Q: What is the target, and where is the site?

A: It is nucleoside 2-deoxyribosyltransferase. The site combines helices, strands and loops, and a minibinder meets it with its second and third helices. All structures and binding outcomes here are computed, not measured.

Q: The target sequence is: MKIYLAGPDVFLPNAHARGAELKALCIAHGAVGLFPLDNELTDHVAGSISHAHAIRAANMELIGRSDAILANMTPFRGPSMDVGTAYEMGAGAALGKVVVGYTLDGGKSYPEKVKKWAGDDALERGKDGMLREDKGAGMFVEEFCDDDVGLVDNLMMSCGIEKLCFSEEDAIKAIVEVLRGRKADNVAGTGGESVKRGGSGA

The starting binder, our first reference, is: GVAEAEEAIARMRELLKIWNEEPPTQEQILAFAGYAQNAYISLREPDVTEEQRKEFLRQLEEIEDELADIFDRYS

In silico complex, binder last:
């Protein structure tokens, strides 16, 4: 089973070492990690728009070759996750890939992250009961919560994953578990998708 | 460069031969990840031609596919 390693990890000064670390974790759990920097080798002028098109095409090819997406949902340049990673999660889900997320910020709720980013006094409840920017007069901030457990990001990403984990290794284990469970042909109920692979009959 | 990529790929293939018969050890896993990093870094060097880069990427993809097949036999 192959896992696309989505995340802002590619922006680290030590991105190649980070990619190697994630690949080693995948191997330790019987999976193969595909890192976005691996296929961005081209003769395009570095930083050109043609280079950006080539990078996007390579990343979409890796997603297509993968069985699952490991999504680093840790806040990046704001209260939400990396937008490139969010796009890749959506692409993977549309192609029938297993998507599992992890966050390294302790799983703070989306409203908590927006409050921290905007300032404690920036958000207030409007007359409609919605938490709103501009001291209750502006755009509302989505709040989805069961028993004091809230979504960590926008519902499109937070509800588009099989599981949210709090470490890379736990997310990789969850991917392997979900993919093995789908071999048991569990197509009943909500959220289940049967994916046929060579492991069931070549 | 080219020589470093060739050596890294050869070391990765040696580990695949072992893993066809025995499960990976942690030391072997770290070595494999290091060889893969070295291969990909080496391909980015400016003296590597586009044709050489495409050929090495094909070999690395083959190694990834073989490794996935090895693990699928264990699961």
């Amino acid at each position: 089973m192959k896992i696309y390693l989505a995340g802002p990890d590619v922006f680290l000064p030590n991105a190649h070492a980070r990619g190697a670390e994630l690949k080693a974790l995948c191997i330790a759990h019987g999976a193969v990690g595909l890192f976005p920097l691996d296929n961005e080798l081209t003769d395009h002028v570095a930083g050109s728009i043609s280079h950006a098109h080539a990078i996007r095409a390579a990343n979409m090819e890796l997603i297509g070759r993968s069985d699952a997406i490991l999504a680093n949902m840790t806040p990046f340049r704001g209260p939400s996750m990396d937008v490139g990673t969010a796009y890749e999660m959506g692409a993977g889900a549309a192609l029938g890939k297993v998507v599992v997320g992890y966050t390294l910020d302790g799983g703070k709720s989306y409203p908590e992250k927006v409050k921290k980013w905007a300032g404690d006094d920036a958000l207030e409840r409007g007359k409609d009961g919605m938490l709103r920017e501009d001291k209750g007069a502006g755009m509302f901030v989505e709040e989805f919560c069961d028993d004091d457990v809230g979504l960590v990001d926008n519902l499109m990403m937070s509800c588009g994953i099989e599981k949210l984990c709090f470490s890379e290794e736990d997310a990789i284990k969850a991917i392997v578990e979900v993919l093995r469970g789908r071999k048991a042909d569990n197509v009943a109920g909500t959220g289940g998708e049967s994916v046929k692979r060579g492991g069931s009959g070549a | 460069g080219v020589a470093e990529a060739e050596e890294a790929i050869a070391r990765m293939r040696e580990l695949l031969k072992i893993w066809n018969e025995e499960p990976p050890t942690q030391e072997q896993i770290l070595a494999f990840a290091g060889y893969a990093q070295n291969a990909y870094i080496s391909l980015r060097e400016p003296d590597v031609t586009e044709e050489q880069r495409k050929e090495f990427l094909r070999q690395l993809e083959e190694i990834e596919d073989e490794l996935a097949d090895i693990f699928d036999r264990y699961s």

Binder F71, on helix 3, rests against target I27, G30, A31 and V32. Is predicted binding weaker or stronger with F71->Y?

A: Much weaker. The tyrosine hydrogen-bonds to the backbone of target I27 but leaves A31 and V32, and contacts with target A20 and L34 also go. Accommodating the hydroxyl probably pulls the ring from its nonpolar seat.

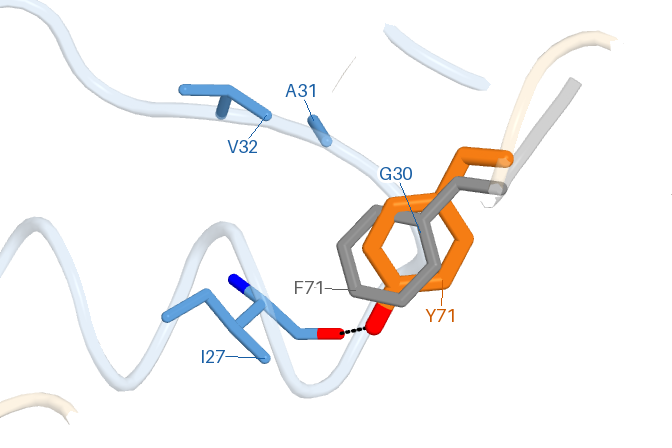
F71->Y near target I27, G30, A31 and V32, with the old side chain gray, the new one orange and target residues blue. Each close-up shows one of several predicted models, with close polar atoms joined by dashes; only those that persist from model to model count as bonds in the text.

Q: On helix 3, binder L57 touches target L41, while E64 touches target V32 and L34 and pairs with R65, close to the like-charged D38. Is predicted binding lower or higher after L57->K + E64->R?

A: Far lower. K57 only grazes target N39 and E40. R64 pairs with target D38, but the L34 contact and R65 salt bridge disappear. Those losses may outweigh the new pairing, though neither swap can be blamed alone.

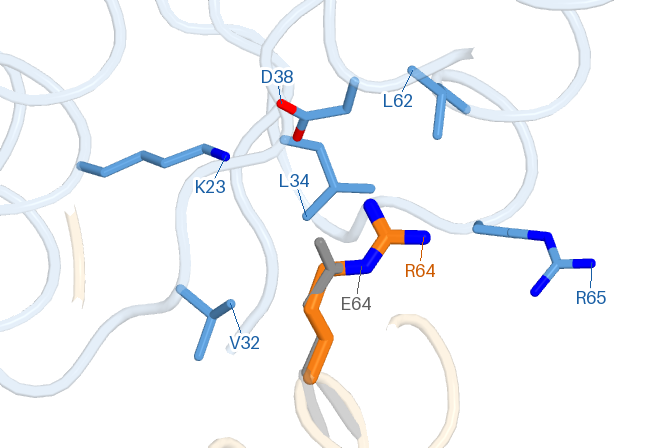
E64->R near target K23, V32, L34, D38 and R65.

Q: Binder Y40, on helix 2, lies against target D38. True or false: Y40->N is predicted to cost some binding.

A: False; predicted binding is about the same. Asparagine still touches target D38, suggesting that the ring adds little in this pose. The reference stays.

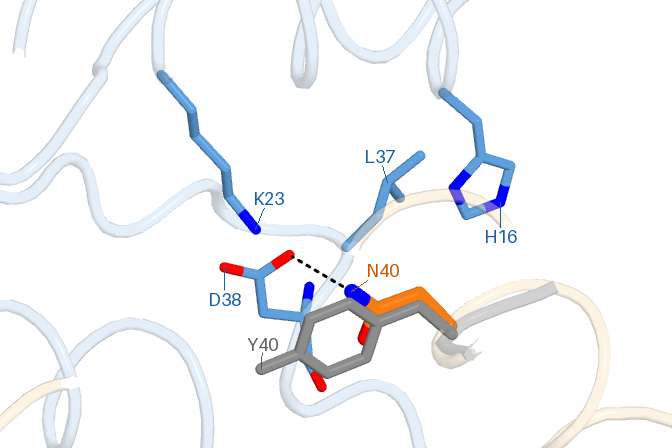
Y40->N near target H16, K23, L37 and D38.

Q: Binder I29, on helix 2, meets target A24, I27 and A28, and D65, on helix 3, pairs with target K2. Would I29->D + D65->N tighten or loosen the modelled grip?

A: Loosen it greatly, leaving no reliable pose. Putting a charge against a nonpolar patch and removing a salt bridge are both plausible causes.

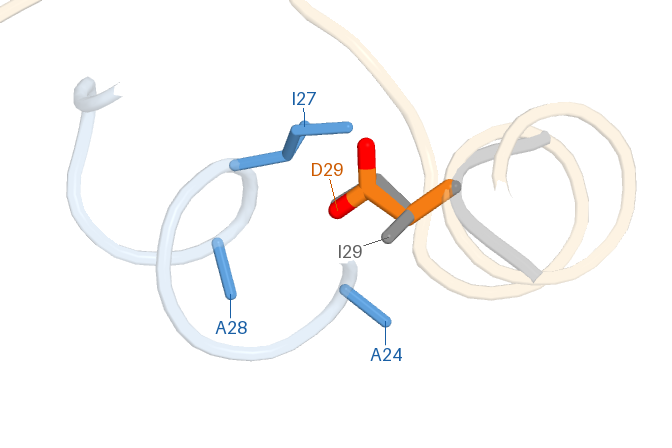
I29->D overlaid on the reference pose, near target A24, I27 and A28.

Q: Binder Q37, on helix 2, touches target A20, and L57 touches target L41. Weaker or stronger in prediction: the binder with Q37->A + L57->K?

A: Much stronger, and this becomes the reference. The pose shifts, with A37 just brushing target A20 and A24. K57 forms a salt bridge with target E40 and hydrogen-bonds to the backbone of L37 and D38. Binder R44 also pairs with target E40, and binder Y40 moves from target D38 to K23.

The small alanine may let the helix settle so that lysine reaches this acidic loop. L57->K also appears in a much poorer design, so context seems to matter, and neither swap earns sole credit.

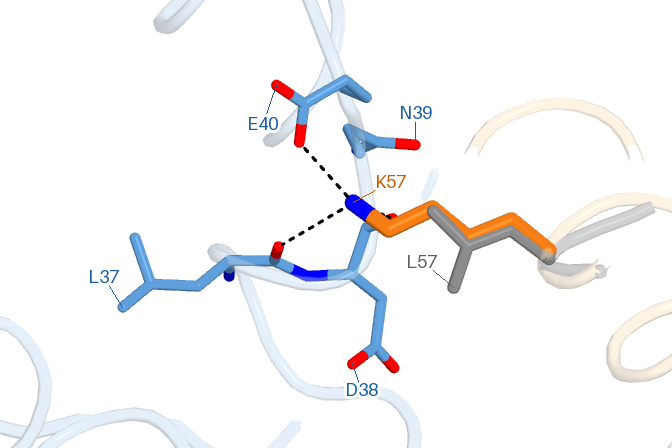
L57->K near target L37, D38, N39 and E40, with the old binder overlaid on the new pose.

Q: Binder Y40 now leans on target K23. Is predicted binding lower or higher after Y40->N in this reference?

A: Lower. Asparagine hydrogen-bonds to target D38, the pose shifts, and binder K57 loses its bond to the target L37 backbone. The ring, dispensable earlier, seems to support the newer pose.

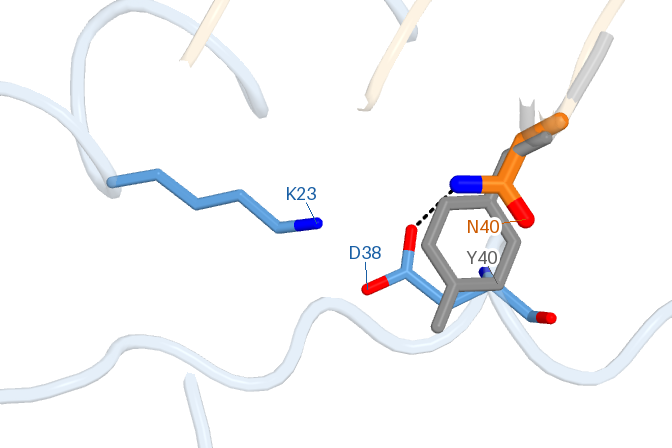
Y40->N near target K23 and D38, with the old binder overlaid on the variant's pose.

Q: Binder I29 touches target I27 and A28, and F71 covers target I27, G30, A31 and V32. True or false: I29->E + F71->Q would cost predicted binding.

A: True, a great deal. E29 keeps the same neighbours, while Q71 hydrogen-bonds to the target A31 backbone but leaves I27 and V32. Polar groups probably suit this greasy patch poorly, though the swaps cannot be separated.

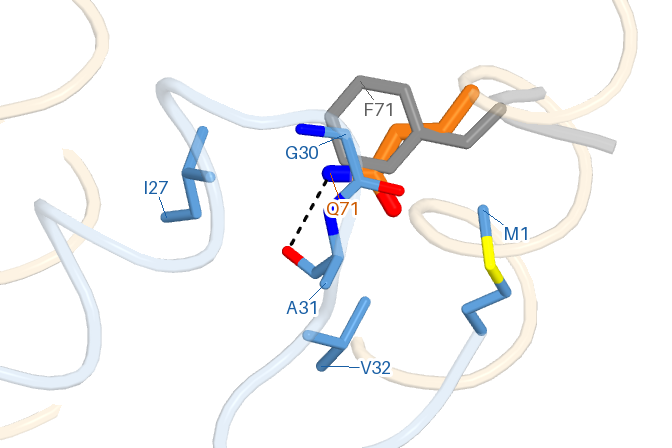
F71->Q near target I27, G30, A31 and V32.

Q: Binder Q26, on helix 2, grazes target A28. Binder E64 now pairs with target K23 and touches V32, still near D38. Would Q26->R + E64->K tighten or loosen the predicted grip?

A: Loosen it. R26 hydrogen-bonds to the target A28 backbone, and K64 pairs with target D38 instead of K23. Binder K57 loses its backbone bonds to target L37 and D38, perhaps because the two lysines compete, though R26 could contribute.

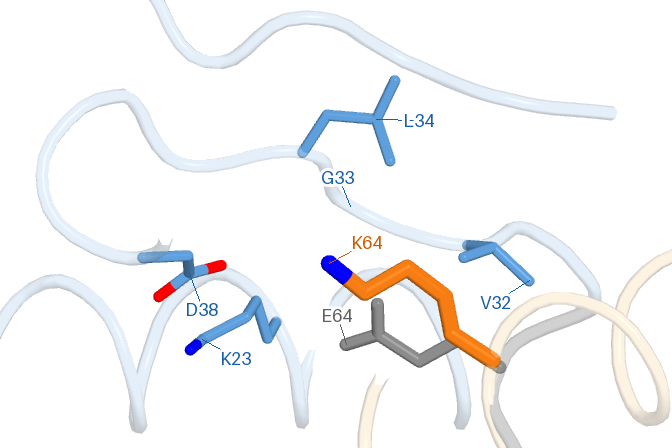
E64->K near target K23, V32, L34 and D38.

Q: Binder E50, on helix 3, touches and hydrogen-bonds to target T42. Is modelled binding weaker or stronger with E50->Y?

A: Weaker. Tyrosine still bonds to target T42 and also touches E40, but binder K57 loses its bond to the target L37 backbone. The bulky ring may disturb the fit along this loop.

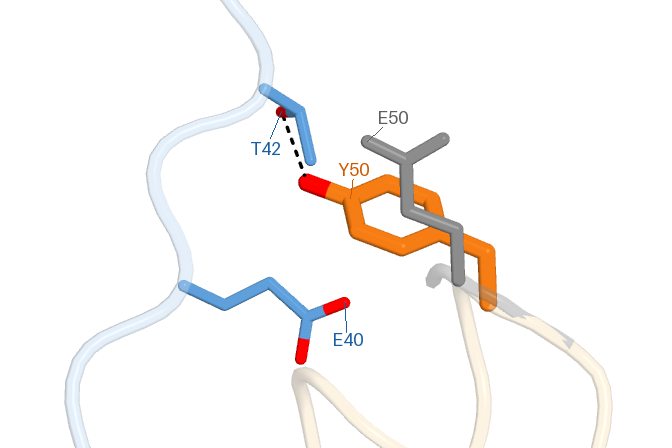
E50->Y near target E40 and T42.

Q: Binder A33, on helix 2, sits against target A24 and I27, and R53, on helix 3, skims target E40. Is predicted binding lower or higher after A33->K + R53->Y?

A: Far lower. K33 keeps the same neighbours and Y53 lies against target E40. Binder I29, however, leaves target A28, and binder K57 loses contact with target L37 and its packing against E40. Crowding at 33 or lost charge at 53 could be responsible.

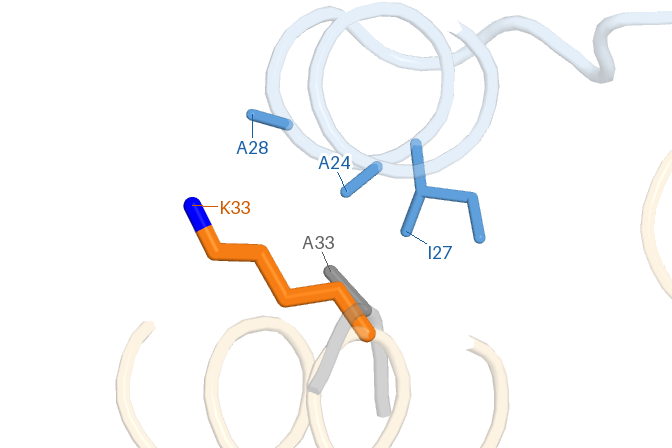
A33->K near target A24, I27 and A28.

Q: Binder E64 has its salt bridge to target K23 and its contact with V32. True or false: E64->F is expected to cost binding.

A: True, and the predicted loss is large. Phenylalanine touches target I27 and V32 but cannot pair with K23. Every design replacing E64 so far fares worse, suggesting that the acid is useful despite nearby target D38.

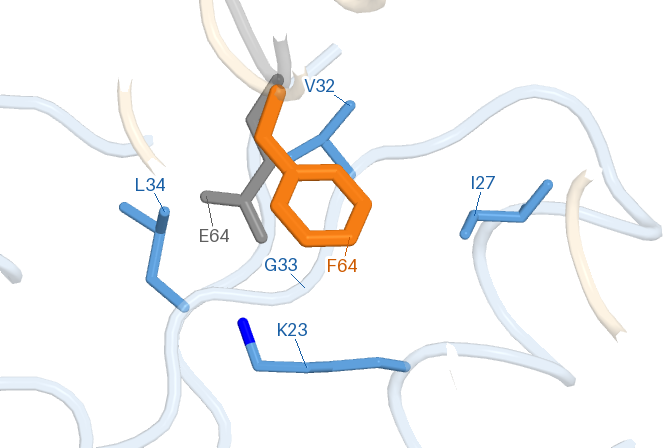
E64->F near target K23, I27, V32 and L34.

Q: Binder R44, on helix 2, lies against target H16, hydrogen-bonds to it and pairs with target E40. Would R44->K tighten or loosen the computed grip?

A: Loosen it sharply. Lysine still touches target H16 but makes neither the hydrogen bond nor the salt bridge. Charge alone appears insufficient; arginine's broad, flat end may matter.

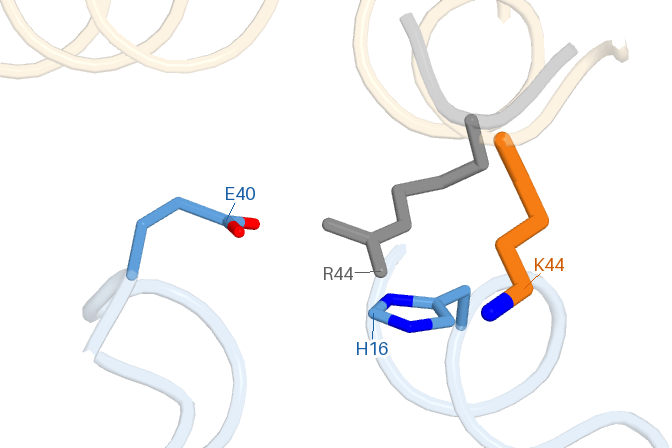
R44->K near target H16 and E40.

Q: Binder R53 makes only glancing contact with target E40. Weaker or stronger in prediction: the binder with R53->K?

A: Weaker. Lysine gains a salt bridge to target E40, but binder E50 ends up near that same acid, and binder K57 loses its bond to the target L37 backbone. The new pairing may come at its neighbours' expense.

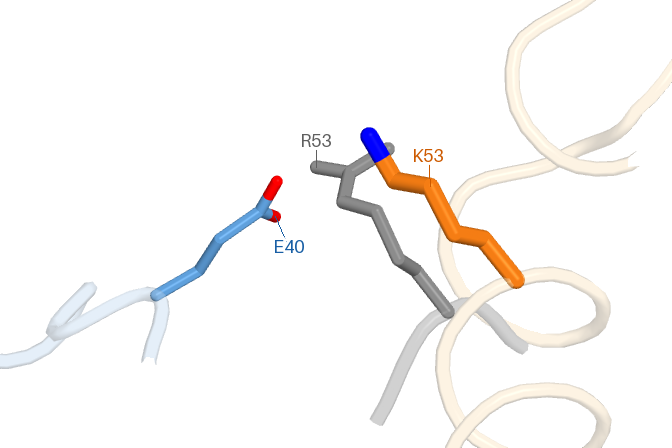
R53->K near target E40.

Q: Binder K54, on helix 3, touches and hydrogen-bonds to target T42. Is predicted binding lower or higher after K54->R?

A: Neither; essentially the same. Arginine only brushes target T42, and binder E50 comes close to target E40. The hydrogen bond seems to matter little, and the reference stays.

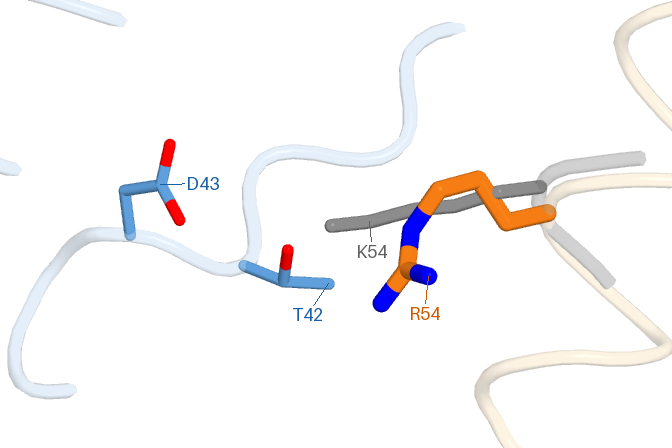
K54->R near target T42 and D43.

Q: Binder R44 engages target H16 and E40. True or false: R44->Y would cost some predicted binding.

A: False; predicted binding improves, making this the reference. Tyrosine lies against target H16, while binder A37 and I41 gain contact with target A20 and A17, respectively. The position's hydrogen bond and salt bridge go, as does binder K57's bond to the target D38 backbone. Since lysine fares badly here, a flat group against histidine may count for more than charge.

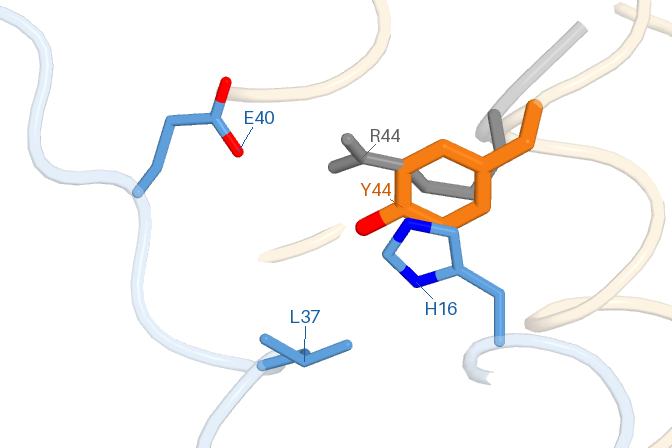
R44->Y near target H16, L37 and E40.

Q: Which design is best overall?

A: The one carrying Q37->A + R44->Y + L57->K. It is predicted to bind far better than the start, with a confidently modelled interface.

Its sequence is: GVAEAEEAIARMRELLKIWNEEPPTQEQILAFAGYAANAYISLYEPDVTEEQRKEFKRQLEEIEDELADIFDRYS

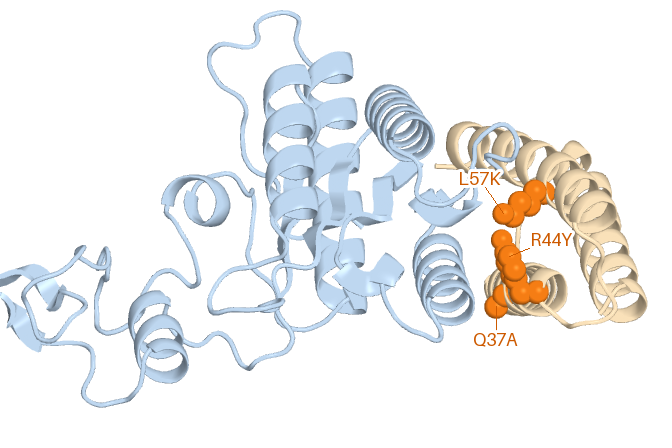
The final complex, with the target pale blue, the binder pale orange and side chains that differ from the start as orange spheres.

Q: What does this target want from a binder?

A: The predictions favor nonpolar cover around target I27 and V32, supplied by binder I29, F32, A33, L67 and especially F71. Along helix 2, they favor tyrosine at 40 against target K23 and at 44 against target H16. They also favor alanine at 37, facing target A20, together with lysine at 57, reaching target E40 and the L37 backbone. Binder E64 is best kept acidic for target K23. Binder E61 and D65 pair with target R65 and K2, though their individual worth is untested.

The predictions argue against polar groups on the nonpolar patch, lysine at 44 or 53, and tyrosine at 50. A new hydrogen bond or salt bridge seems a poor trade when it displaces F71's packing or K57's hold on the target loop.